The target was a polymerase beta nucleotidyltransferase domain-containing protein from Bacteroidales. Its binding site spanned exposed helix faces and neighboring strands, with hydrophobic patches lying beside acidic side chains.

Target sequence: MYGLSDTVITDICSVFRSFPNIDKVLIFGSRAKGTYSEGSDIDLAAVGENITFNQLMDINIQIEDLGLLYKVDVVDYNKNVGTPIGEHIDRVGLLFYEKQ

The starting design was a helical minibinder of 92 residues: IDKDIVKDILRKILRIARKYNLLNEDIFEYAEGLIKDEDTSIRKLYHFLRFLFKILEKLKKFSPGLDPDAQEAADEIISILYFLIRIIEREQ

Backbone model:
Amino acid sequence: MYGLSDTVITDICSVFRSFPNIDKVLIFGSRAKGTYSEGSDIDLAAVGENITFNQLMDINIQIEDLGLLYKVDVVDYNKNVGTPIGEHIDRVGLLFYEKQ
Amino acid sequence: IDKDIVKDILRKILRIARKYNLLNEDIFEYAEGLIKDEDTSIRKLYHFLRFLFKILEKLKKFSPGLDPDAQEAADEIISILYFLIRIIEREQ
Repeated sequence: MYGLSDTVITDICSVFRSFPNIDKVLIFGSRAKGTYSEGSDIDLAAVGENITFNQLMDINIQIEDLGLLYKVDVVDYNKNVGTPIGEHIDRVGLLFYEKQ
Repeated sequence: IDKDIVKDILRKILRIARKYNLLNEDIFEYAEGLIKDEDTSIRKLYHFLRFLFKILEKLKKFSPGLDPDAQEAADEIISILYFLIRIIEREQ
């Protein structure tokens, strides 16, 4: 899915599950467009209520600590609404994770 | 590398980023907290520098209509971050 193994997806989603205020995560960029190469970044946008910047940094650090072979970037969707990044997410974003 | 030197470079980066509206306000607030806190570790600074590097690369990638002066400022900051991150990584 998105050129990623199930293990990679599962490991990243486990990080998001530990943050109950995150309702879903969208993937964007080349992997959402289907234009990725093997080494392409994993661009993610977290959607939720009152995501603090401290939480965002904690999420990014925890994902880095997974030791994946990919650069994983997590942004706060709501902080990017109306910006060029937000407009791109709106155009191409696909569901990556959804809280149950 | 000296933590105070890293903080001084970060202050310059933030000044440029603010002038050209490259970052959201919560990023400036978090960075200010890191700079003011004398107990901030080099590791915590390192992770924040990597976050800035990634977000600015993303800004350039997804903002083809970015003002030329803002694009040049983003390029300058990215170059500074790359160099600084490499220095910190070599000393680990």

All structures and binding effects described here were computed, and none were measured.

In the starting model, binder helix 2 placed D26, I27 and Y30 around target F53. Helix 3 ran across the site, with F48 and F51 against target F53 and M57, R50, K54 and K58 along the acidic stretch formed by target E64, D73 and D43, and F62 on target F28, I85 and H88. Each mutant was made from and compared with the baseline, the best design up to that point. Replacements always refer to binder residues.

The first mutant, F62L, was predicted to bind worse than the starting design. At the end of helix 3, the phenylalanine had rested on target F28, I85 and H88. The leucine version could not be placed reliably on the target, so its contacts were unknown, although a smaller side chain may have covered this patch less well. F62 was retained.

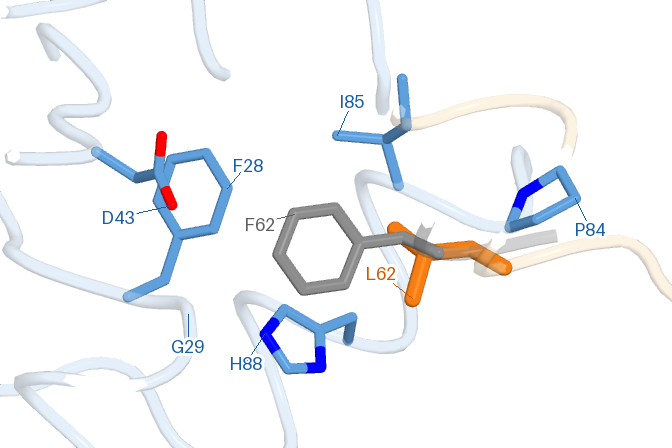
F62L is shown near target F28, P84, I85 and H88, with the old side chain in gray, the new one in orange and target residues in blue. These views use one predicted model apiece and draw its polar contacts as dashes; a bond that most other predictions lack is treated as absent in the text.

D2T left predicted binding about the same. Neither aspartate nor threonine made a lasting target contact from this loop at the binder's N-terminus. Binder K58 gained packing against target D43 with no evident benefit, and the replacement was not kept.

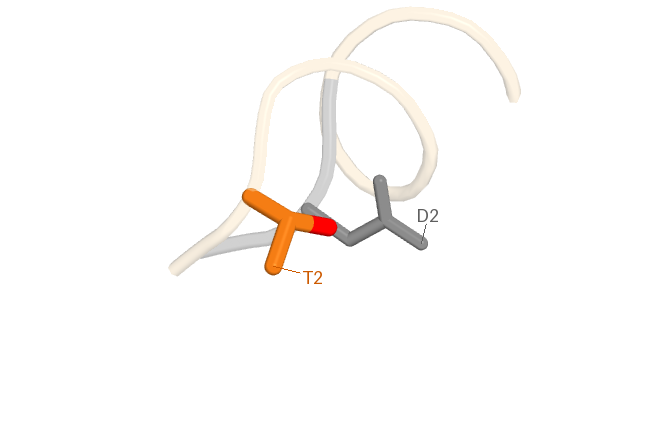
D2T is shown with no target residue close enough to be drawn.

The combination of I9T, F51Y, E57L and L59K was predicted to diminish binding greatly. Binder F51 had sat among target F53, L56, M57 and N60, whereas L59 only grazed target I85, and I9 and E57 had no regular partners. The mutant gave no dependable model of the complex. Exchanging hydrophobic I9 and L59 for polar residues might have disturbed the binder's own packing, but no single replacement could be blamed, and all were discarded.

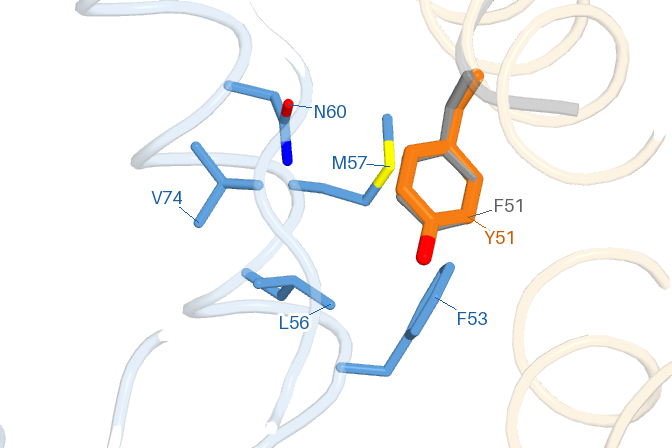
F51Y is shown beside target F53, L56, M57, N60 and V74.

A mutant carrying Y30L, R50M, F51Y and K54Y was predicted to bind far worse. In the baseline, binder Y30 covered target F53, N54 and M57, R50 paired with target E64, and K54 paired with target E64 and D73. The mutant's position on the target was uncertain. Removing positive charges opposite an acidic surface while shrinking Y30 was a plausible cause, and the baseline stayed as it was.

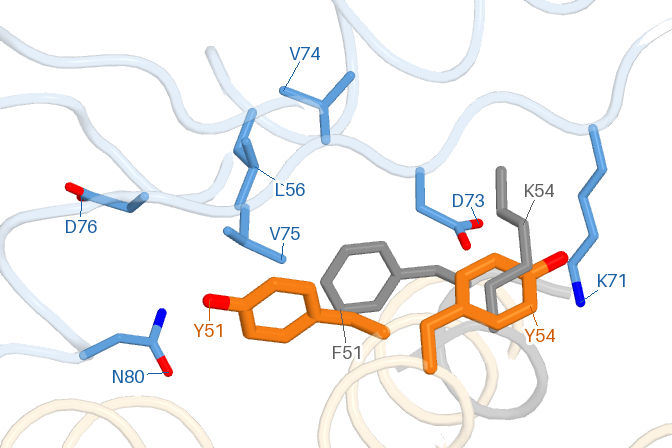
F51Y and K54Y are shown with target L56, K71, D73, V74 and V75.

Together, I27L, F51W, F62Q and S63W were predicted to diminish binding sharply. Binder I27 and F51 had met the patch around target F53, while F62 and S63 had met the patch around target I85 and P84. No reliable complex emerged. Adding bulk at positions 51 and 63 and making position 62 polar may have spoiled the fit at both patches. This set was also dropped.

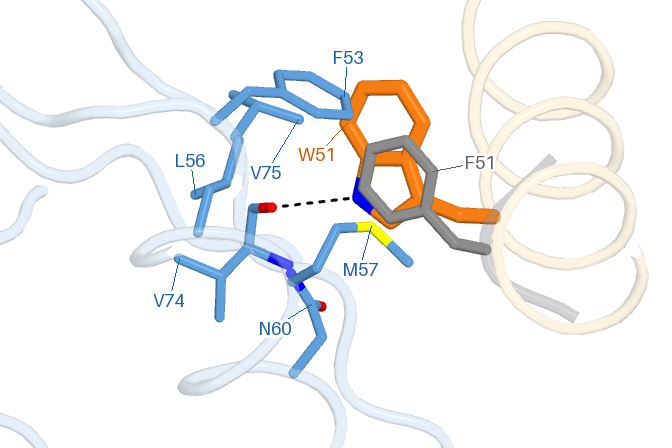
F51W is shown among target F53, L56, M57, N60 and V75.

The mutant with H47V, F51Y, F53H and L59Y, all in helix 3, was predicted to bind better. Binder H47 had touched target I61 and hydrogen-bonded to E64, and the valine instead nestled against target N60, I61 and E64, suggesting that a compact nonpolar group suited this helix face. Y51 kept an aromatic ring on target F53, L56 and M57 but no longer reached N60. Binder F53 and L59 had only brushed the target, and their replacements made no persistent contact.

Elsewhere, binder K44 gained contact with target I61, and F62 exchanged target F28 for P84. Binder K54 lost its salt bridge to target E64 and its hydrogen bond to the backbone of target V72. The improvement could not be assigned to one replacement, and all four were carried into the new baseline.

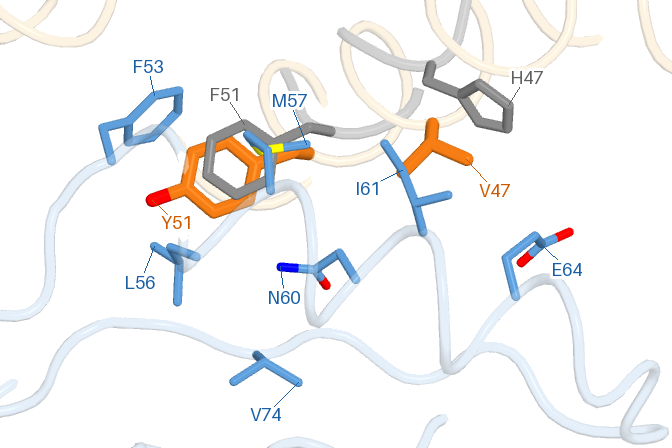
F51Y and H47V are shown against target F53, L56, M57, N60, I61 and E64.

K54R was predicted to diminish binding relative to this baseline. Like the lysine, the arginine formed salt bridges with target D41 and D73 and lay against D73. The contacts therefore did not explain the loss, and K54 was kept.

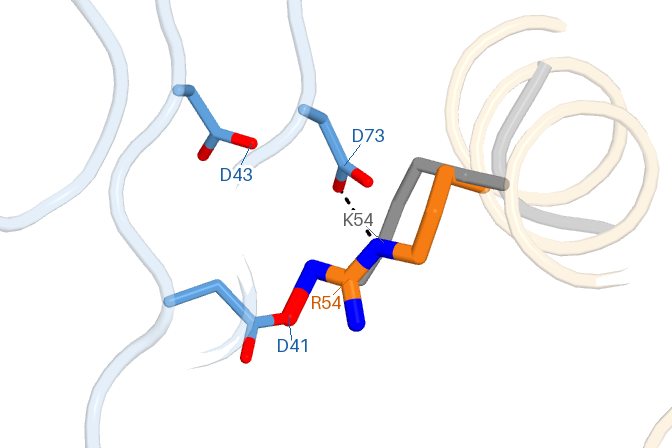
K54R is shown with target D41, D43 and D73.

With Y30F, Y46R, K54R and K58R, the design was predicted to bind much worse. F30 preserved the tyrosine's contacts, and R46 added a salt bridge to target E64. However, R54 lost target D41, and R58 left the ring of target F28 to engage D73 as well as D43. Packing also disappeared between binder D26, K44 and V47 and target F53, I61 and N60, respectively. The added charge pairs apparently did not make up for these losses, and the mutant was set aside.

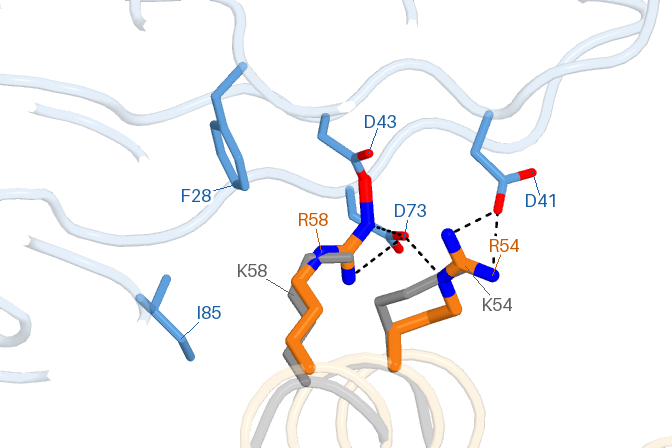
K58R and K54R are shown near target F28, D41, D43, D73 and I85.

The I27G mutant was predicted to bind worse. The isoleucine in helix 2 had leaned on target F53, which glycine scarcely reached, and binder F48 also lost contact with target M57. Reduced hydrophobic cover probably contributed, as may glycine's tendency to destabilize helices. I27 remained in place.

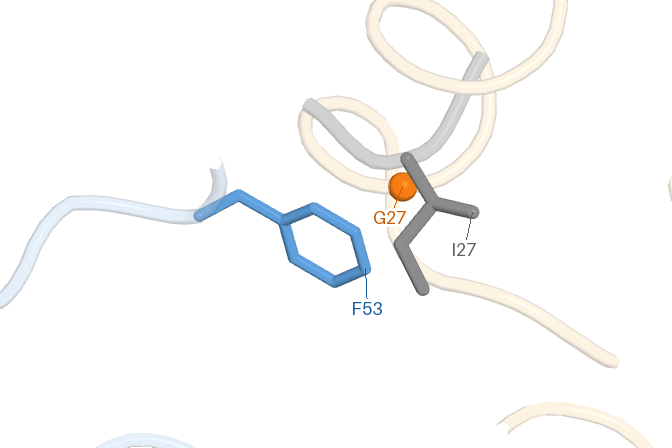
I27G is shown next to target F53.

Pairing Y51R with F62H was predicted to diminish binding substantially. R51 kept target M57 and found a salt bridge with D73, but gave up the tyrosine's contacts with target F53 and L56. H62 retained target P84 while losing I85 and H88, and binder K58 lost its salt bridge to target D43. The pair was rejected, its result suggesting that a new charge pair was a poor substitute for aromatic cover of the hydrophobic patches.

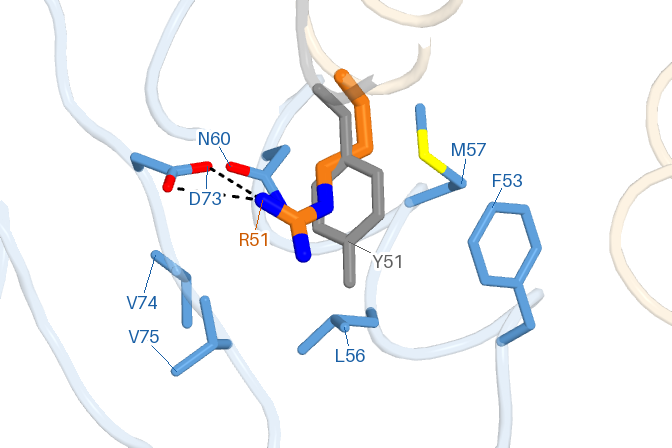
Y51R is shown with target F53, L56, M57, D73 and V75.

R50E alone yielded a design predicted to bind far worse. The arginine in helix 3 had formed a salt bridge with target E64, and the glutamate paired with target K71 instead. Despite that new partner, the reversal put a negative charge near target E64 and D73, where repulsion was likely. The baseline kept R50.

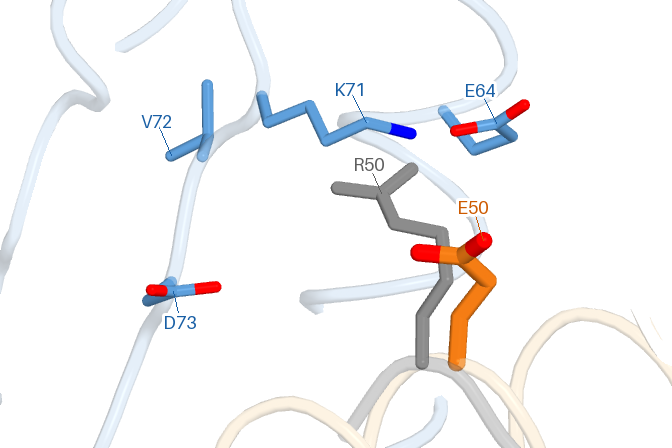
R50E is shown beside target E64, K71, V72 and D73.

The replacements I27Y, R43E, F48I and Y51E were jointly predicted to diminish binding severely. Binder I27, F48 and Y51 had surrounded target F53, and R43 had paired with target D65. The mutant had no trustworthy bound arrangement to inspect and was not adopted. Plausible liabilities were a glutamate at position 51 facing hydrophobic residues and another at position 43 facing a like charge.

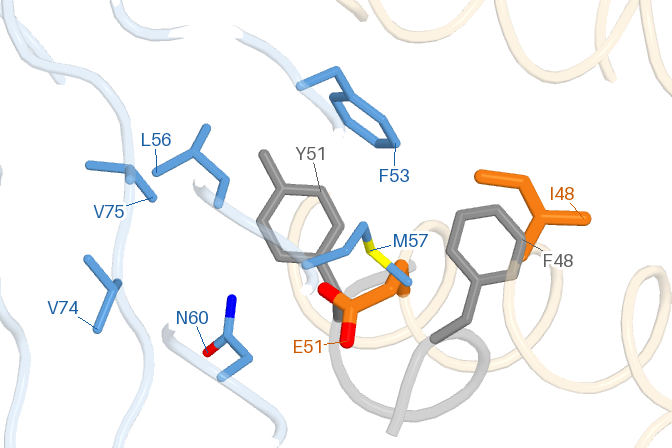
Y51E and F48I are shown near target F53, L56, M57 and N60.

A mutant combining D26S, I27V, K36A and Y59L was predicted to bind worse. Binder D26 had lain against target F53 and formed a salt bridge with K79, whereas serine lost the bridge and only skimmed the ring. V27 still contacted target F53, position 36 remained without a stable partner, and L59 lightly touched target I85. The loss at position 26 was the most visible explanation, though it was not tested alone. None of these replacements was kept.

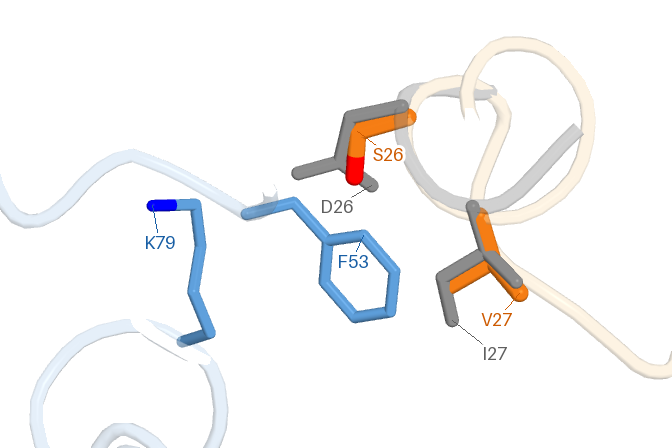
D26S and I27V are shown with target F53 and K79.

Introducing D26N, Y30L, K58R and E89D was predicted to diminish binding by a wide margin. In helix 2, N26 lost target F53 and the salt bridge to K79, while L30 kept target F53 but lost N54 and M57. R58 moved from target F28 and D43 to D73, V75 and I85, and position 89 in helix 4 had no consistent contact before or after. The binder as a whole shifted, with R50 taking over target D65 from R43, and V47 gaining target M57 but losing N60. Weaker anchoring by helix 2 may have allowed this movement. The baseline was unchanged.

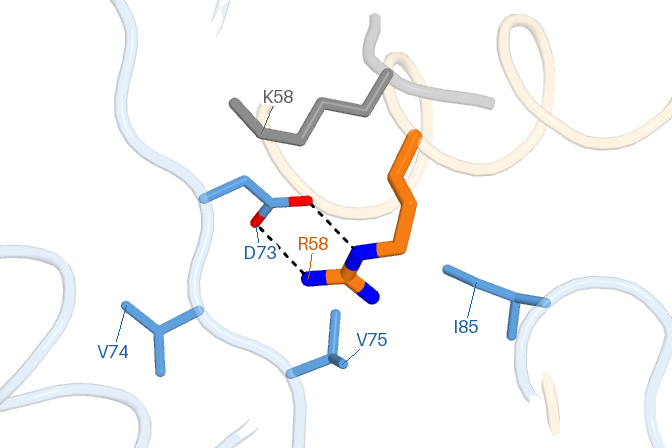
K58R is shown near target D73, V74, V75 and I85, with the old binder laid onto the new pose.

For I27V with F48L, predicted binding was essentially unchanged. Both smaller side chains still reached target F53, although L48 lacked the phenylalanine's contact with target M57. These positions appeared to tolerate modest trimming that preserved their hydrophobic character, but the pair was not carried forward.

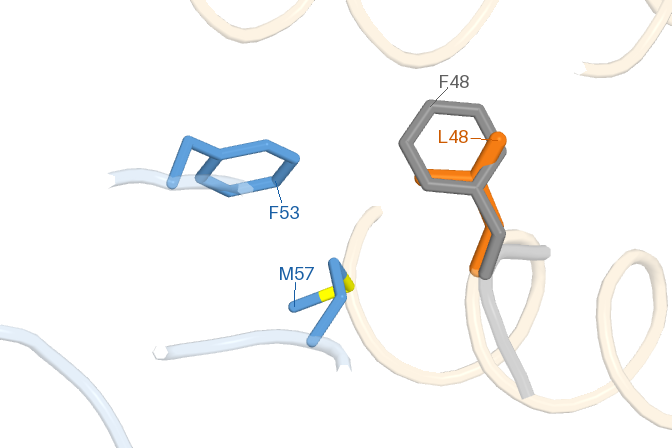
F48L is shown beside target F53 and M57.

The mutant bearing V47Y, R50M, Y51D and K54H was predicted to bind much worse. Along helix 3, V47 had fitted against target N60, I61 and E64, Y51 had covered target F53, L56 and M57, and R50 and K54 had supplied salt bridges. The new contacts could not be established with confidence. Losing basic residues and placing an aspartate opposite a hydrophobic patch probably made the helix a poor match, and the set was discarded.

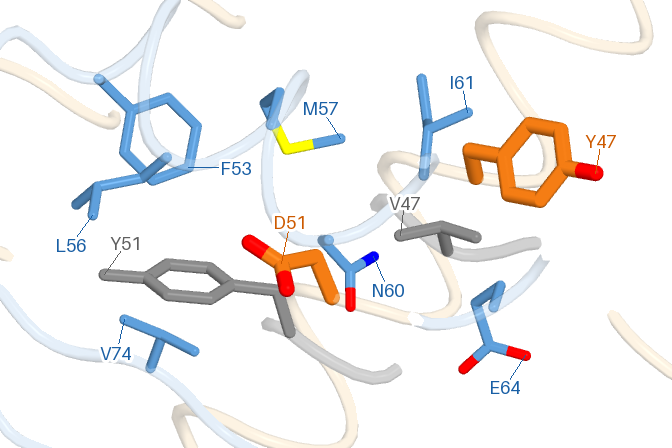
Y51D and V47Y are shown with target F53, L56, M57, N60, I61 and E64.

R43K was predicted to boost binding. The lysine, early in helix 3, preserved the arginine's salt bridge with target D65. Binder R50 gained a hydrogen bond to the backbone of target V72, while F48 lost contact with target M57. A small adjustment of the helix may have helped, although the contacts offered no clear cause. K43 became part of the baseline.

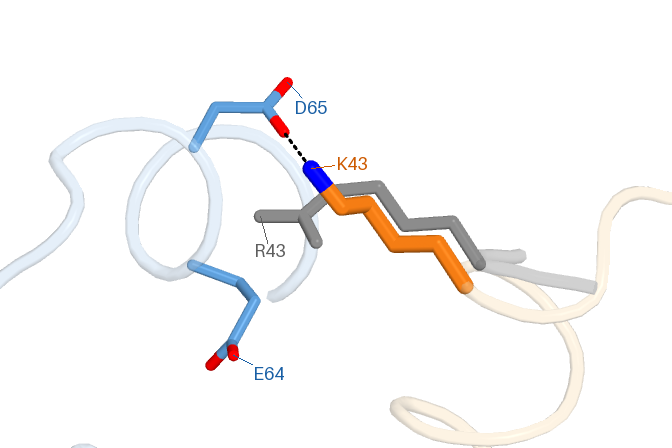
R43K is shown next to target E64 and D65.

I42M and K58L together were predicted to boost binding greatly. Position 42 made no sustained target contact with either side chain. Further along helix 3, K58 had lain against target F28 and I85 while pairing with D43, and leucine kept the hydrophobic contacts without the salt bridge. Binder K54 also lost its bridge to target D73, and K61 came near the like-charged target K33. Leucine may have covered this patch without the cost of partly burying a charge, though a contribution from M42 could not be excluded. Both replacements were kept.

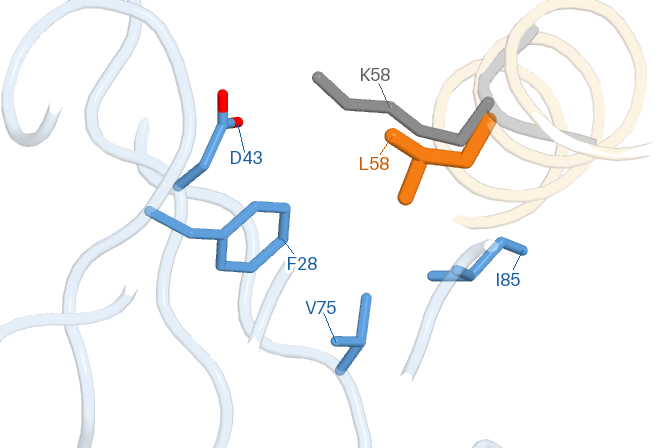
K58L is shown with target F28, D43, V75 and I85.

The mutant that added I42M and K58L was the best design overall and was predicted to bind far better than the start. It carried I42M, R43K, H47V, F51Y, F53H, K58L and L59Y.

Final sequence: IDKDIVKDILRKILRIARKYNLLNEDIFEYAEGLIKDEDTSMKKLYVFLRYLHKILELYKKFSPGLDPDAQEAADEIISILYFLIRIIEREQ

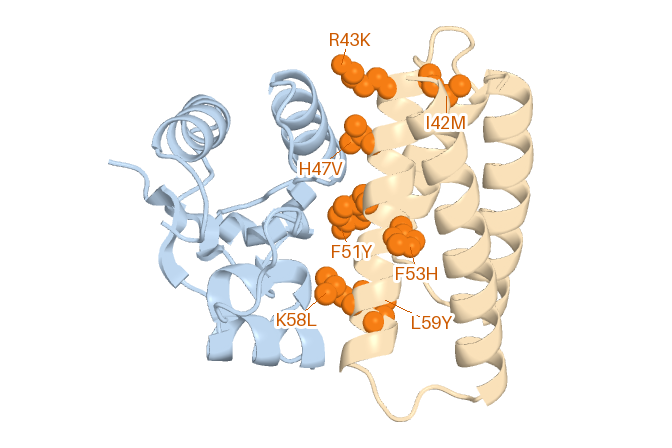
The final complex is shown with the target in pale blue, the binder in pale orange and the side chains that differ from the start as orange spheres.

Overall, the predictions favored a binder that covered both hydrophobic patches and offered positive charge to the nearby acidic residues. Around target F53, L56 and M57, this meant aromatic residues at binder positions 30 and 51, hydrophobic support at 27 and 48, and an aspartate at 26 to pair with target K79. Around target F28, P84, I85 and H88, the favored design had leucine at 58 and phenylalanine at 62. A compact valine at 47 fitted against target I61. Lysine at 43, arginine at 50 and lysine at 54 completed the interface, pairing in the final model with target D65, with E64 and D73, and with D41 and D43, respectively.

Single replacements argued against glycine at binder position 27, glutamate at 50, arginine at 54 and leucine at 62. With less certainty, because the evidence came from combined replacements, the predictions also disfavored charged residues at 51, polar residues at 62, arginine at 58, leucine at 30 and loss of the negative charge at 26. Mutants that gained salt bridges while giving up hydrophobic packing were predicted to bind worse.